Design review of an antibody Fv against a bacterial MpsC domain protein

The surface covered by the antibody Fv was largely hydrophobic: a short helix near the N terminus, a loop containing glycine and proline, and neighbouring strands and loops. It belonged to a bacterial Na+-translocating membrane potential-generating system MpsC domain-containing protein. All structures and outcomes here were computed predictions, and none was tested experimentally.

Target sequence: MSIIPDFLLKRIYRKGSLRETAEGIAFDLKNILGPGIITGINFIIINDVVYQSPVIKIISSDFATIAEQINNENPLLVKLNQEITCLLDGAKGLQDGINKIIVELISRDVGKVQVTLTDTI

Starting design: VH: QVQLQQSGPRLVRPSQTLSLTCAISGDSITNTDYSWSWIRQSPSRGLEWLGRTMYDSRFYNDYAVSVKSRITVNPDTSRNQFTLQLNSVTPEDTALYYCARLPPVPTPNLADYWGQGTLVTVSS VL: QSALTQPASVSGSPGQSITISCTGTSSYNIEHGLVTWYQQHPDKAPKVLLYYDNNRPSGVSSRFSGSKSGNTASLTISGLQAEDQADYHCSSAKFLTNPVFGGGTKLTVL

Predicted structure:
């Protein structure tokens, strides 16, 4: 169970970062929650479209990986203030106006965490 | 200057409720950058975080697993204070109780202002 | 039992350097957590000495320094002074967790 209120989780999102690129849909996060160990990324939902781990790329200045490779034996260490781009490979179809993003991940220390974000295009 | 002023009884009988109050000056209990916590200290257990309240549009509470079934932290915006209620106390709850201000993230272990402390004895 | 292990006491003479350890237990690993150190004089509330493992708040002497290697954090006090005689507590917190504390260390200045 998450022990942090949703409003704190939402602060990791960089407003205005949701975009379509040549490679897919991307958005940016900054880890202001503290250093953590991520053992899974279950899915990302954009509006009502579910993207599973094989197409979710996690990119930072010092690493790039895909969500499918993140597990208990190969966790992702996220540092305090680390900036991360999530790229949904091949994804298209952002709406004018409000778009909704749902991210579900697994933290070694707290288990399943789900955050809902919104952005306007 | 932020100050935290504690009040409450110092002797509580077993099975009763321990109740303490922390009054805040120099800051607001609705300041979204901070949480407001209770921490206790005993010779045998050292410092132990008990729980907190924090505000964004409404109050959220979070409690240590060890006391979660017995604890309530109550914010009071009109008096700019918060209370600790710990039910069904035993002699194991005898401790020096502090209130403190901590950020909820990224360093929830960084308590920068503390109350003066209240030694609560649980004894018949 | 505390989640973090500290020696119960340490001692040193004025002018010496001393180190206080804080080690995670089987129930709590601190390698990827954030460590805060507190100084507590008798009958007073704890005061922050170091946060983020080795950062000093304004007004804390540069004689206090911190380090962390693996599951052990260390507080070093150089140029030991009589007023350093106090209890020292380590605390750790991780992504979305509640803070935990060590059992405390009593420093005696001989």
């Amino acid at each position: 169970m998450s022990i942090i209120p949703d409003f704190l989780l939402k602060r990791i999102y960089r407003k205005g970062s949701l975009r379509e690129t040549a490679e897919g849909i991307a958005f940016d996060l900054k880890n202001i929650l503290g250093p953590g160990i991520i053992t899974g990324i279950n899915f990302i939902i954009i509006n009502d479209v579910v993207y599973q781990s094989p197409v979710i790329k996690i990119i930072s200045s010092d690493f790039a990986t895909i969500a499918e490779q993140i597990n208990n034996e190969n966790p992702l260490l996220v540092k305090l203030n680390q900036e991360i781009t999530c790229l949904l490979d091949g994804a298209k179809g952002l709406q004018d106006g409000i778009n909704k993003i749902i991210v579900e991940l697994i933290s070694r220390d707290v288990g399943k965490v789900q955050v809902t974000l919104t952005d306007t295009i | 200057q932020v100050q935290l002023q504690q009040s409450g009884p110092r002797l509580v009988r077993p099975s009763q409720t321990l109740s303490l109050t922390c009054a805040i000056s120099g800051d607001s209990i609705t300041n979204t950058d901070y949480s407001w916590s209770w921490i206790r200290q005993s010779p045998s257990r050292g410092l132990e975080w008990l729980g907190r309240t924090m505000y964004d549009s409404r109050f959220y509470n979070d409690y240590a697993v060890s006391v979660k079934s017995r604890i309530t932290v109550n914010p009071d915006t009109s008096r700019n204070q918060f209370t600790l209620q710990l039910n069904s106390v035993t002699p194991e709850d005898t401790a020096l109780y502090y209130c403190a201000r901590l950020p909820p993230v990224p360093t929830p272990n960084l308590a920068d202002y503390w109350g003066q402390g209240t030694l609560v004895t649980v004894s018949s | 039992q505390s989640a973090l292990t500290q020696p119960a006491s340490v001692s040193g003479s004025p002018g010496q350097s001393i180190t206080i350890s804080c080690t995670g237990t089987s129930s709590y690993n601190i390698e990827h957590g954030l460590v805060t150190w507190y100084q507590q004089h008798p009958d007073k509330a704890p005061k922050v000495l170091l946060y983020y493992d080795n950062n000093r708040p304004s007004g804390v002497s540069s004689r206090f320094s911190g380090s962390k290697s693996g599951n052990t954090a260390s507080l070093t006090i150089s140029g030991l002074q009589a007023e350093d005689q106090a209890d020292y507590h380590c605390s750790s917190a991780k992504f979305l967790t509640n803070p935990v504390f060590g059992g405390g260390t009593k420093l005696t200045v001989l």

Binder residues carry H: or L: for the heavy or light chain, and target residues have no prefix. Numbering is sequential along each chain rather than by an antibody scheme. Each step was compared with the parent, the best design up to that point.

At the start, CDR-H2 lay against P5, F7, L8 and R11, while CDR-H3 reached L8, L33 and L80. CDR-L1 covered P35, I37 and L77. CDR-L3 followed the loop from L33 to G36, paired with D109, and set H-bond-free, aliphatic L:L96 among I4, L9, V110 and V113.

Step 1 combined H:M54->W, H:P106->Y and L:K94->R, and came out far behind in the prediction. In the parent, H:M54 had rested on P5 and L8, H:P106 had touched L80, and L:K94 had formed a salt bridge with D109. The variant could not be placed reliably, so crowding by the new aromatic rings was only a possible cause.

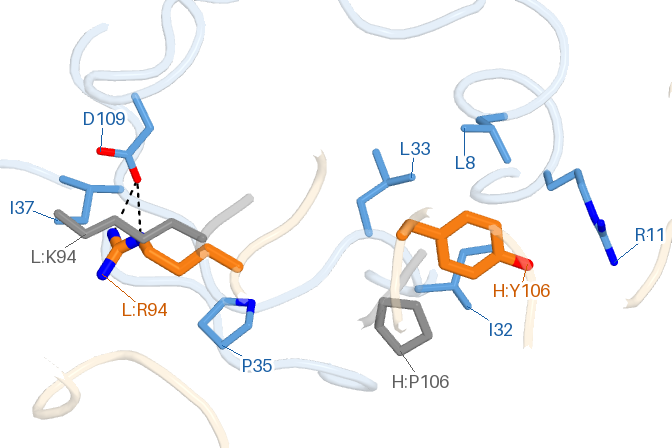
H:P106->Y and L:K94->R near L33, P35 and D109, with old side chains in gray, new ones in orange and target residues in blue. Each close-up shows one of several predicted models, with close polar atoms joined by dashes; only those that persist from model to model count as bonds in the text.

Step 2, H:Y60->N in CDR-H2, was predicted to be strongly deleterious. The tyrosine had lain against P5 and F7, and without it no dependable binding pose emerged. A small polar amide was probably a poor substitute for a ring against proline and phenylalanine.

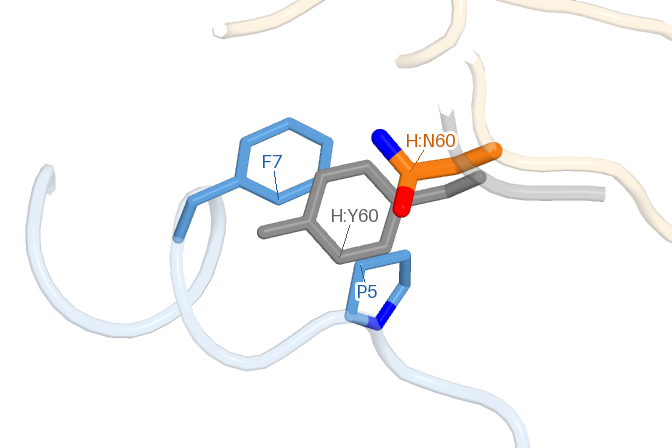
H:Y60->N beside P5 and F7.

With H:Y55->L, also in CDR-H2, step 3 was expected to give a much weaker binder. This tyrosine had made no consistent target contact and the variant's pose was uncertain, so contacts did not explain the loss. The ring may have supported the loop's shape.

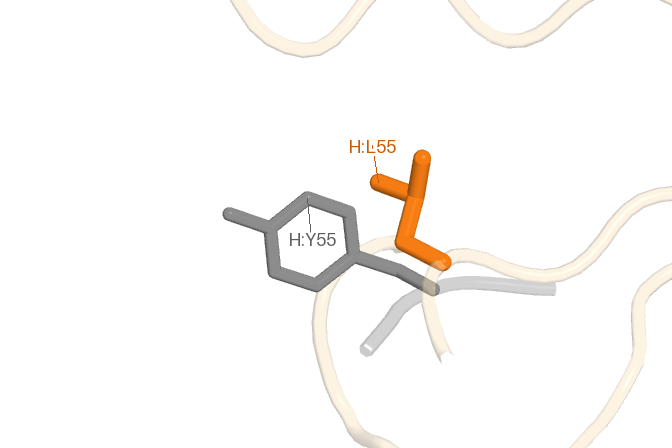
H:Y55->L laid onto the parent's pose, with no target residue close enough to draw.

Step 4 paired H:P104->L in CDR-H3 with L:H32->Y in CDR-L1 and came out ahead in the prediction. The leucine kept L8 and also reached F7, plausibly covering the hydrophobic helix face better, while the tyrosine stayed on I37 and L77. H:T107 gained a backbone hydrogen bond with L33, and L:L34 replaced L:Y52 against L80, although L:F95 lost G34 and S107. Neither mutation could be credited alone, and both were carried forward.

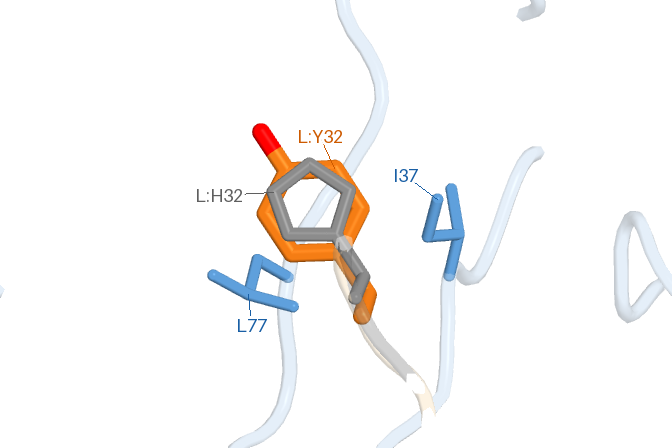
L:H32->Y beside I37 and L77.

Step 5 introduced H:L104->F, H:V105->T and L:Y32->N, a set predicted to be highly deleterious. The phenylalanine touched L8 and R11 but left F7, the threonine gave up the valine's contact with L33, and the asparagine kept I37 but not L77. The H:T107 hydrogen bond also disappeared. Thinner hydrophobic coverage at several sites was the likely cost.

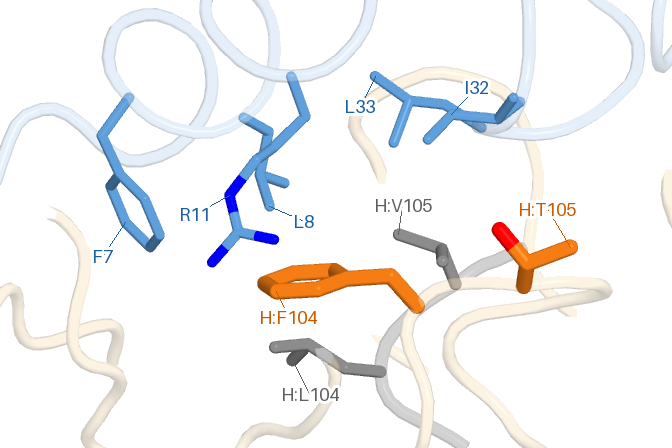
H:L104->F and H:V105->T with F7, L8, R11, I32 and L33.

In step 6, H:P106->R in CDR-H3 was predicted to be neutral, and the parent stayed. The arginine traded L80 for packing and a backbone hydrogen bond with I32, but sat near the like-charged K30, and H:T107 lost its bond to L33. Gains and losses apparently cancelled.

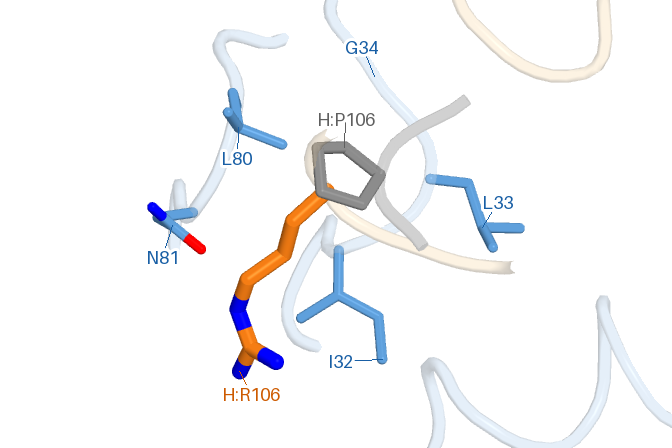
H:P106->R with I32, L33 and L80.

Step 7 made L:K94->R and L:F95->Y in CDR-L3, and the variant was expected to be a weaker binder. Arginine preserved the D109 salt bridge. Tyrosine kept L33 but lost G36 and the backbone hydrogen bond with P35, and L:L34 left L80. The added hydroxyl may have fitted poorly against the target loop, though it was not tested alone.

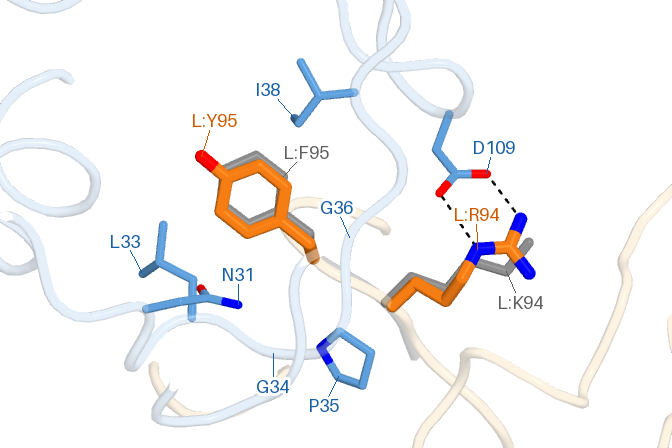
L:F95->Y and L:K94->R with L33, P35, G36 and D109.

Step 8, L:F95->M alone, was predicted to be beneficial. Methionine retained L33, G36 and the P35 hydrogen bond, and added G34. Its flexible, unbranched side chain probably followed the exposed backbone of these glycines better than a rigid ring. Elsewhere H:V105 gained I32 and L:L96 lost V113. This design became the parent.

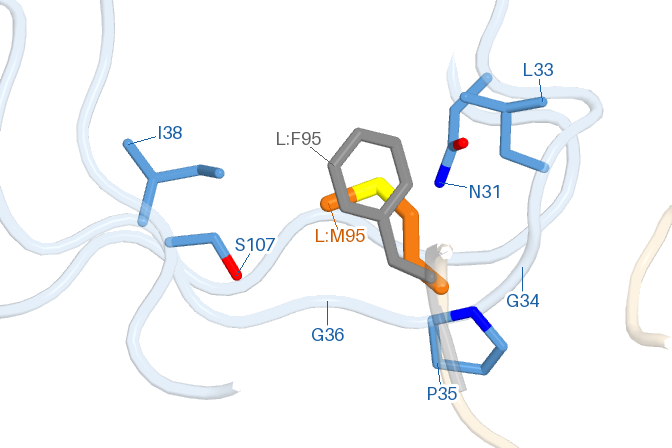
L:F95->M with L33, G34, P35 and G36.

The mutations of step 9, H:D33->R, H:D56->E and L:M95->V, together came out behind in the prediction. In CDR-H1, H:D33 had only grazed R11, and the arginine found no steady partner. The glutamate kept both F7 and the R11 salt bridge. Valine touched P35 but lost the hydrogen bond to it, along with G36, and L:L96 left V110. A short, branched side chain at L:95 was thus a plausible but unproven cause.

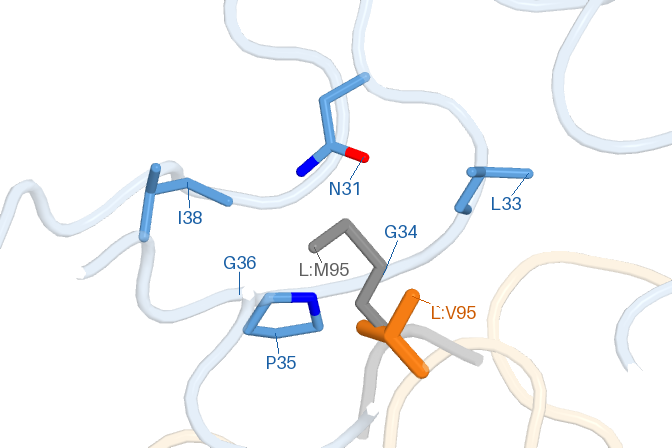
L:M95->V with the target loop from L33 to G36.

Step 10 tried H:Y60->V and was expected to yield a weaker binder. Valine touched I3 instead of P5 and F7, and H:D56 lost its salt bridge with R11. A new hydrogen bond from L:N98 to S2 apparently did not make up for the missing ring.

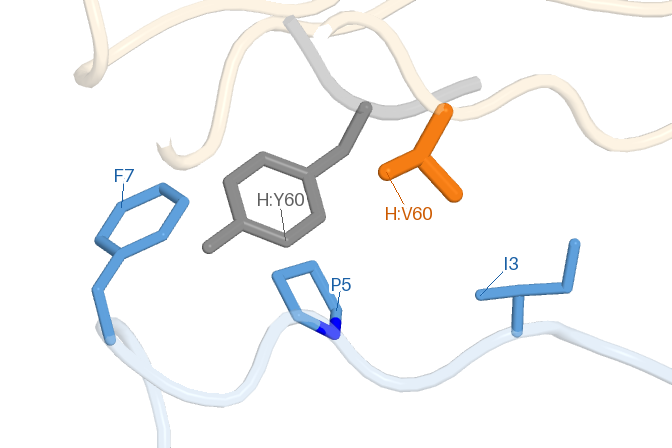
H:Y60->V with I3, P5 and F7.

H:Y60->A, H:P106->I and L:T97->V, combined in step 11, were predicted to be deleterious. Alanine still touched P5 and F7, though with far less surface to offer. Isoleucine left L80 and only brushed I32, while valine placed a nonpolar group against the charged D109. H:L104 also lost F7. New contacts from H:D62 to P5 and L:L96 to V113 seemed insufficient compensation.

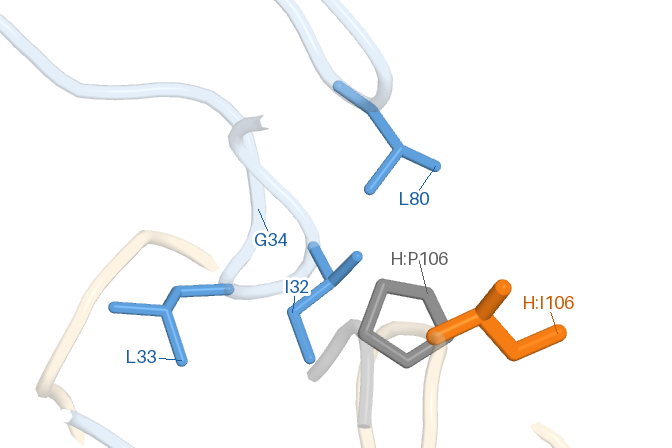
H:P106->I with I32, L33 and L80.

Step 12 applied L:Y32->H, L:K94->G and L:M95->F, and fell behind the parent in the prediction. Histidine kept I37 and L77, but glycine removed the D109 salt bridge and phenylalanine gave up G34. The bridge from H:D56 to R11 went too, so lost charge pairing and a poorer loop fit may both have contributed.

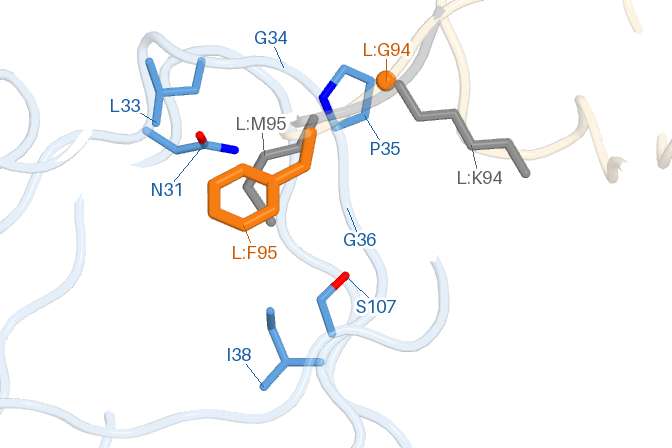
L:M95->F and L:K94->G with L33, G34, P35 and G36.

For step 13, H:M54->Y, the expectation was a much weaker binder. Tyrosine touched P5 and F7 just as methionine did in this parent, and the only contact lost was between L:L96 and L9. That hardly explained so large a drop, although a stiff ring might have shifted the helix.

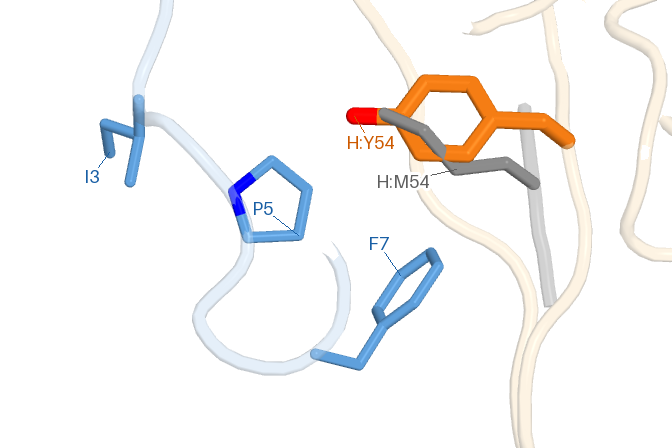
H:M54->Y with I3, P5 and F7.

Step 14 brought L:A93->N, L:K94->R and L:T97->S into CDR-L3 and came out ahead in the prediction. Arginine kept the D109 salt bridge and also lay against P35, I37 and D109, perhaps helped by its broad guanidinium group. Serine settled against D109, which threonine had only skimmed, and asparagine brushed P35 where alanine had made no steady contact. H:P106 gained L33 and L:L96 gained L8, while H:V105 lost I32. All three mutations were carried forward, their individual shares unresolved.

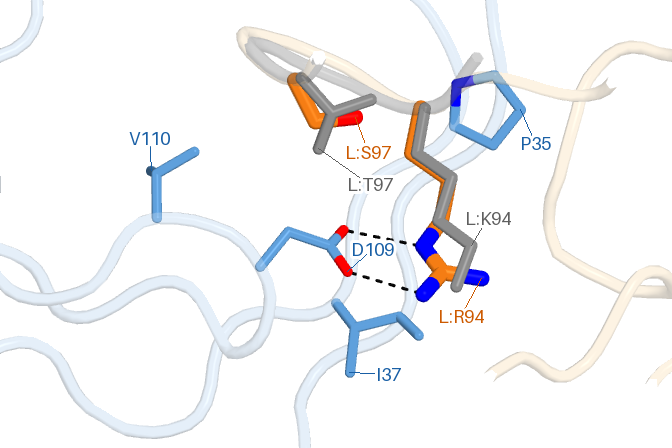
L:K94->R and L:T97->S with P35, I37, D109 and V110.

Step 15, comprising L:Y32->H, L:R94->K and L:M95->F, was predicted to be strongly deleterious. Histidine again kept I37 and L77. Lysine held the salt bridge but lost P35 and I37, and phenylalanine held the backbone hydrogen bond but no longer packed against G34 or P35. Since the polar bonds survived, looser packing around the loop was the likelier explanation.

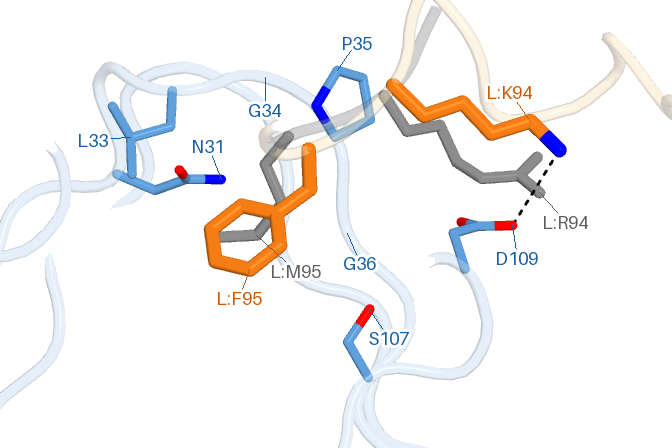
L:M95->F and L:R94->K with L33, G34, P35, G36 and D109.

The best design was that of step 14, which came out far ahead of the start in the prediction and had a confidently modelled interface. It carried H:P104->L, L:H32->Y, L:A93->N, L:K94->R, L:F95->M and L:T97->S.

Final design: VH: QVQLQQSGPRLVRPSQTLSLTCAISGDSITNTDYSWSWIRQSPSRGLEWLGRTMYDSRFYNDYAVSVKSRITVNPDTSRNQFTLQLNSVTPEDTALYYCARLPLVPTPNLADYWGQGTLVTVSS VL: QSALTQPASVSGSPGQSITISCTGTSSYNIEYGLVTWYQQHPDKAPKVLLYYDNNRPSGVSSRFSGSKSGNTASLTISGLQAEDQADYHCSSNRMLSNPVFGGGTKLTVL

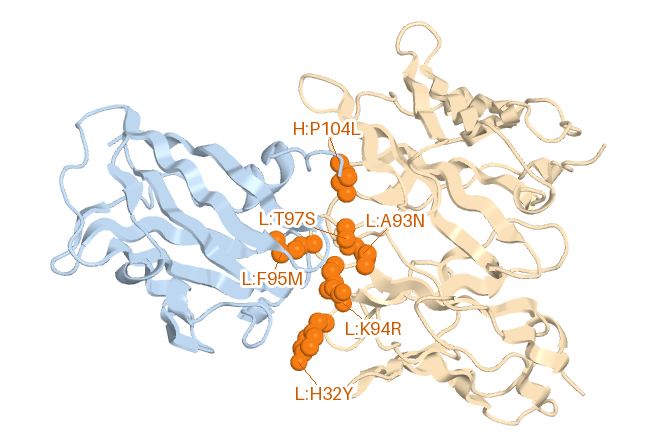
The whole final complex, with the target in pale blue, the binder in pale orange and side chains that differ from the start as orange spheres.

On this target, the predictions favored close packing over both the N-terminal helix and the stretch from L33 to I37. Around P5, F7 and L8, they preferred methionine at H:54, tyrosine at H:60 and leucine at H:104, with H:Y55 retained despite its lack of steady contact. On the loop they preferred flexible methionine at L:95, hydrogen-bonded through its backbone to P35, the only gain traced to a single mutation. Leucine at L:96, never varied, bridged the helix, L33 and V110. Tyrosine at L:32 over I37 and L77, and arginine at L:94 with serine at L:97 beside D109, were favored only within combinations, as was H:L104. The predictions argued against small residues at H:60 and aromatic ones at H:54, and, less certainly, against tyrosine or valine at L:95 and removing the positive charge at L:94.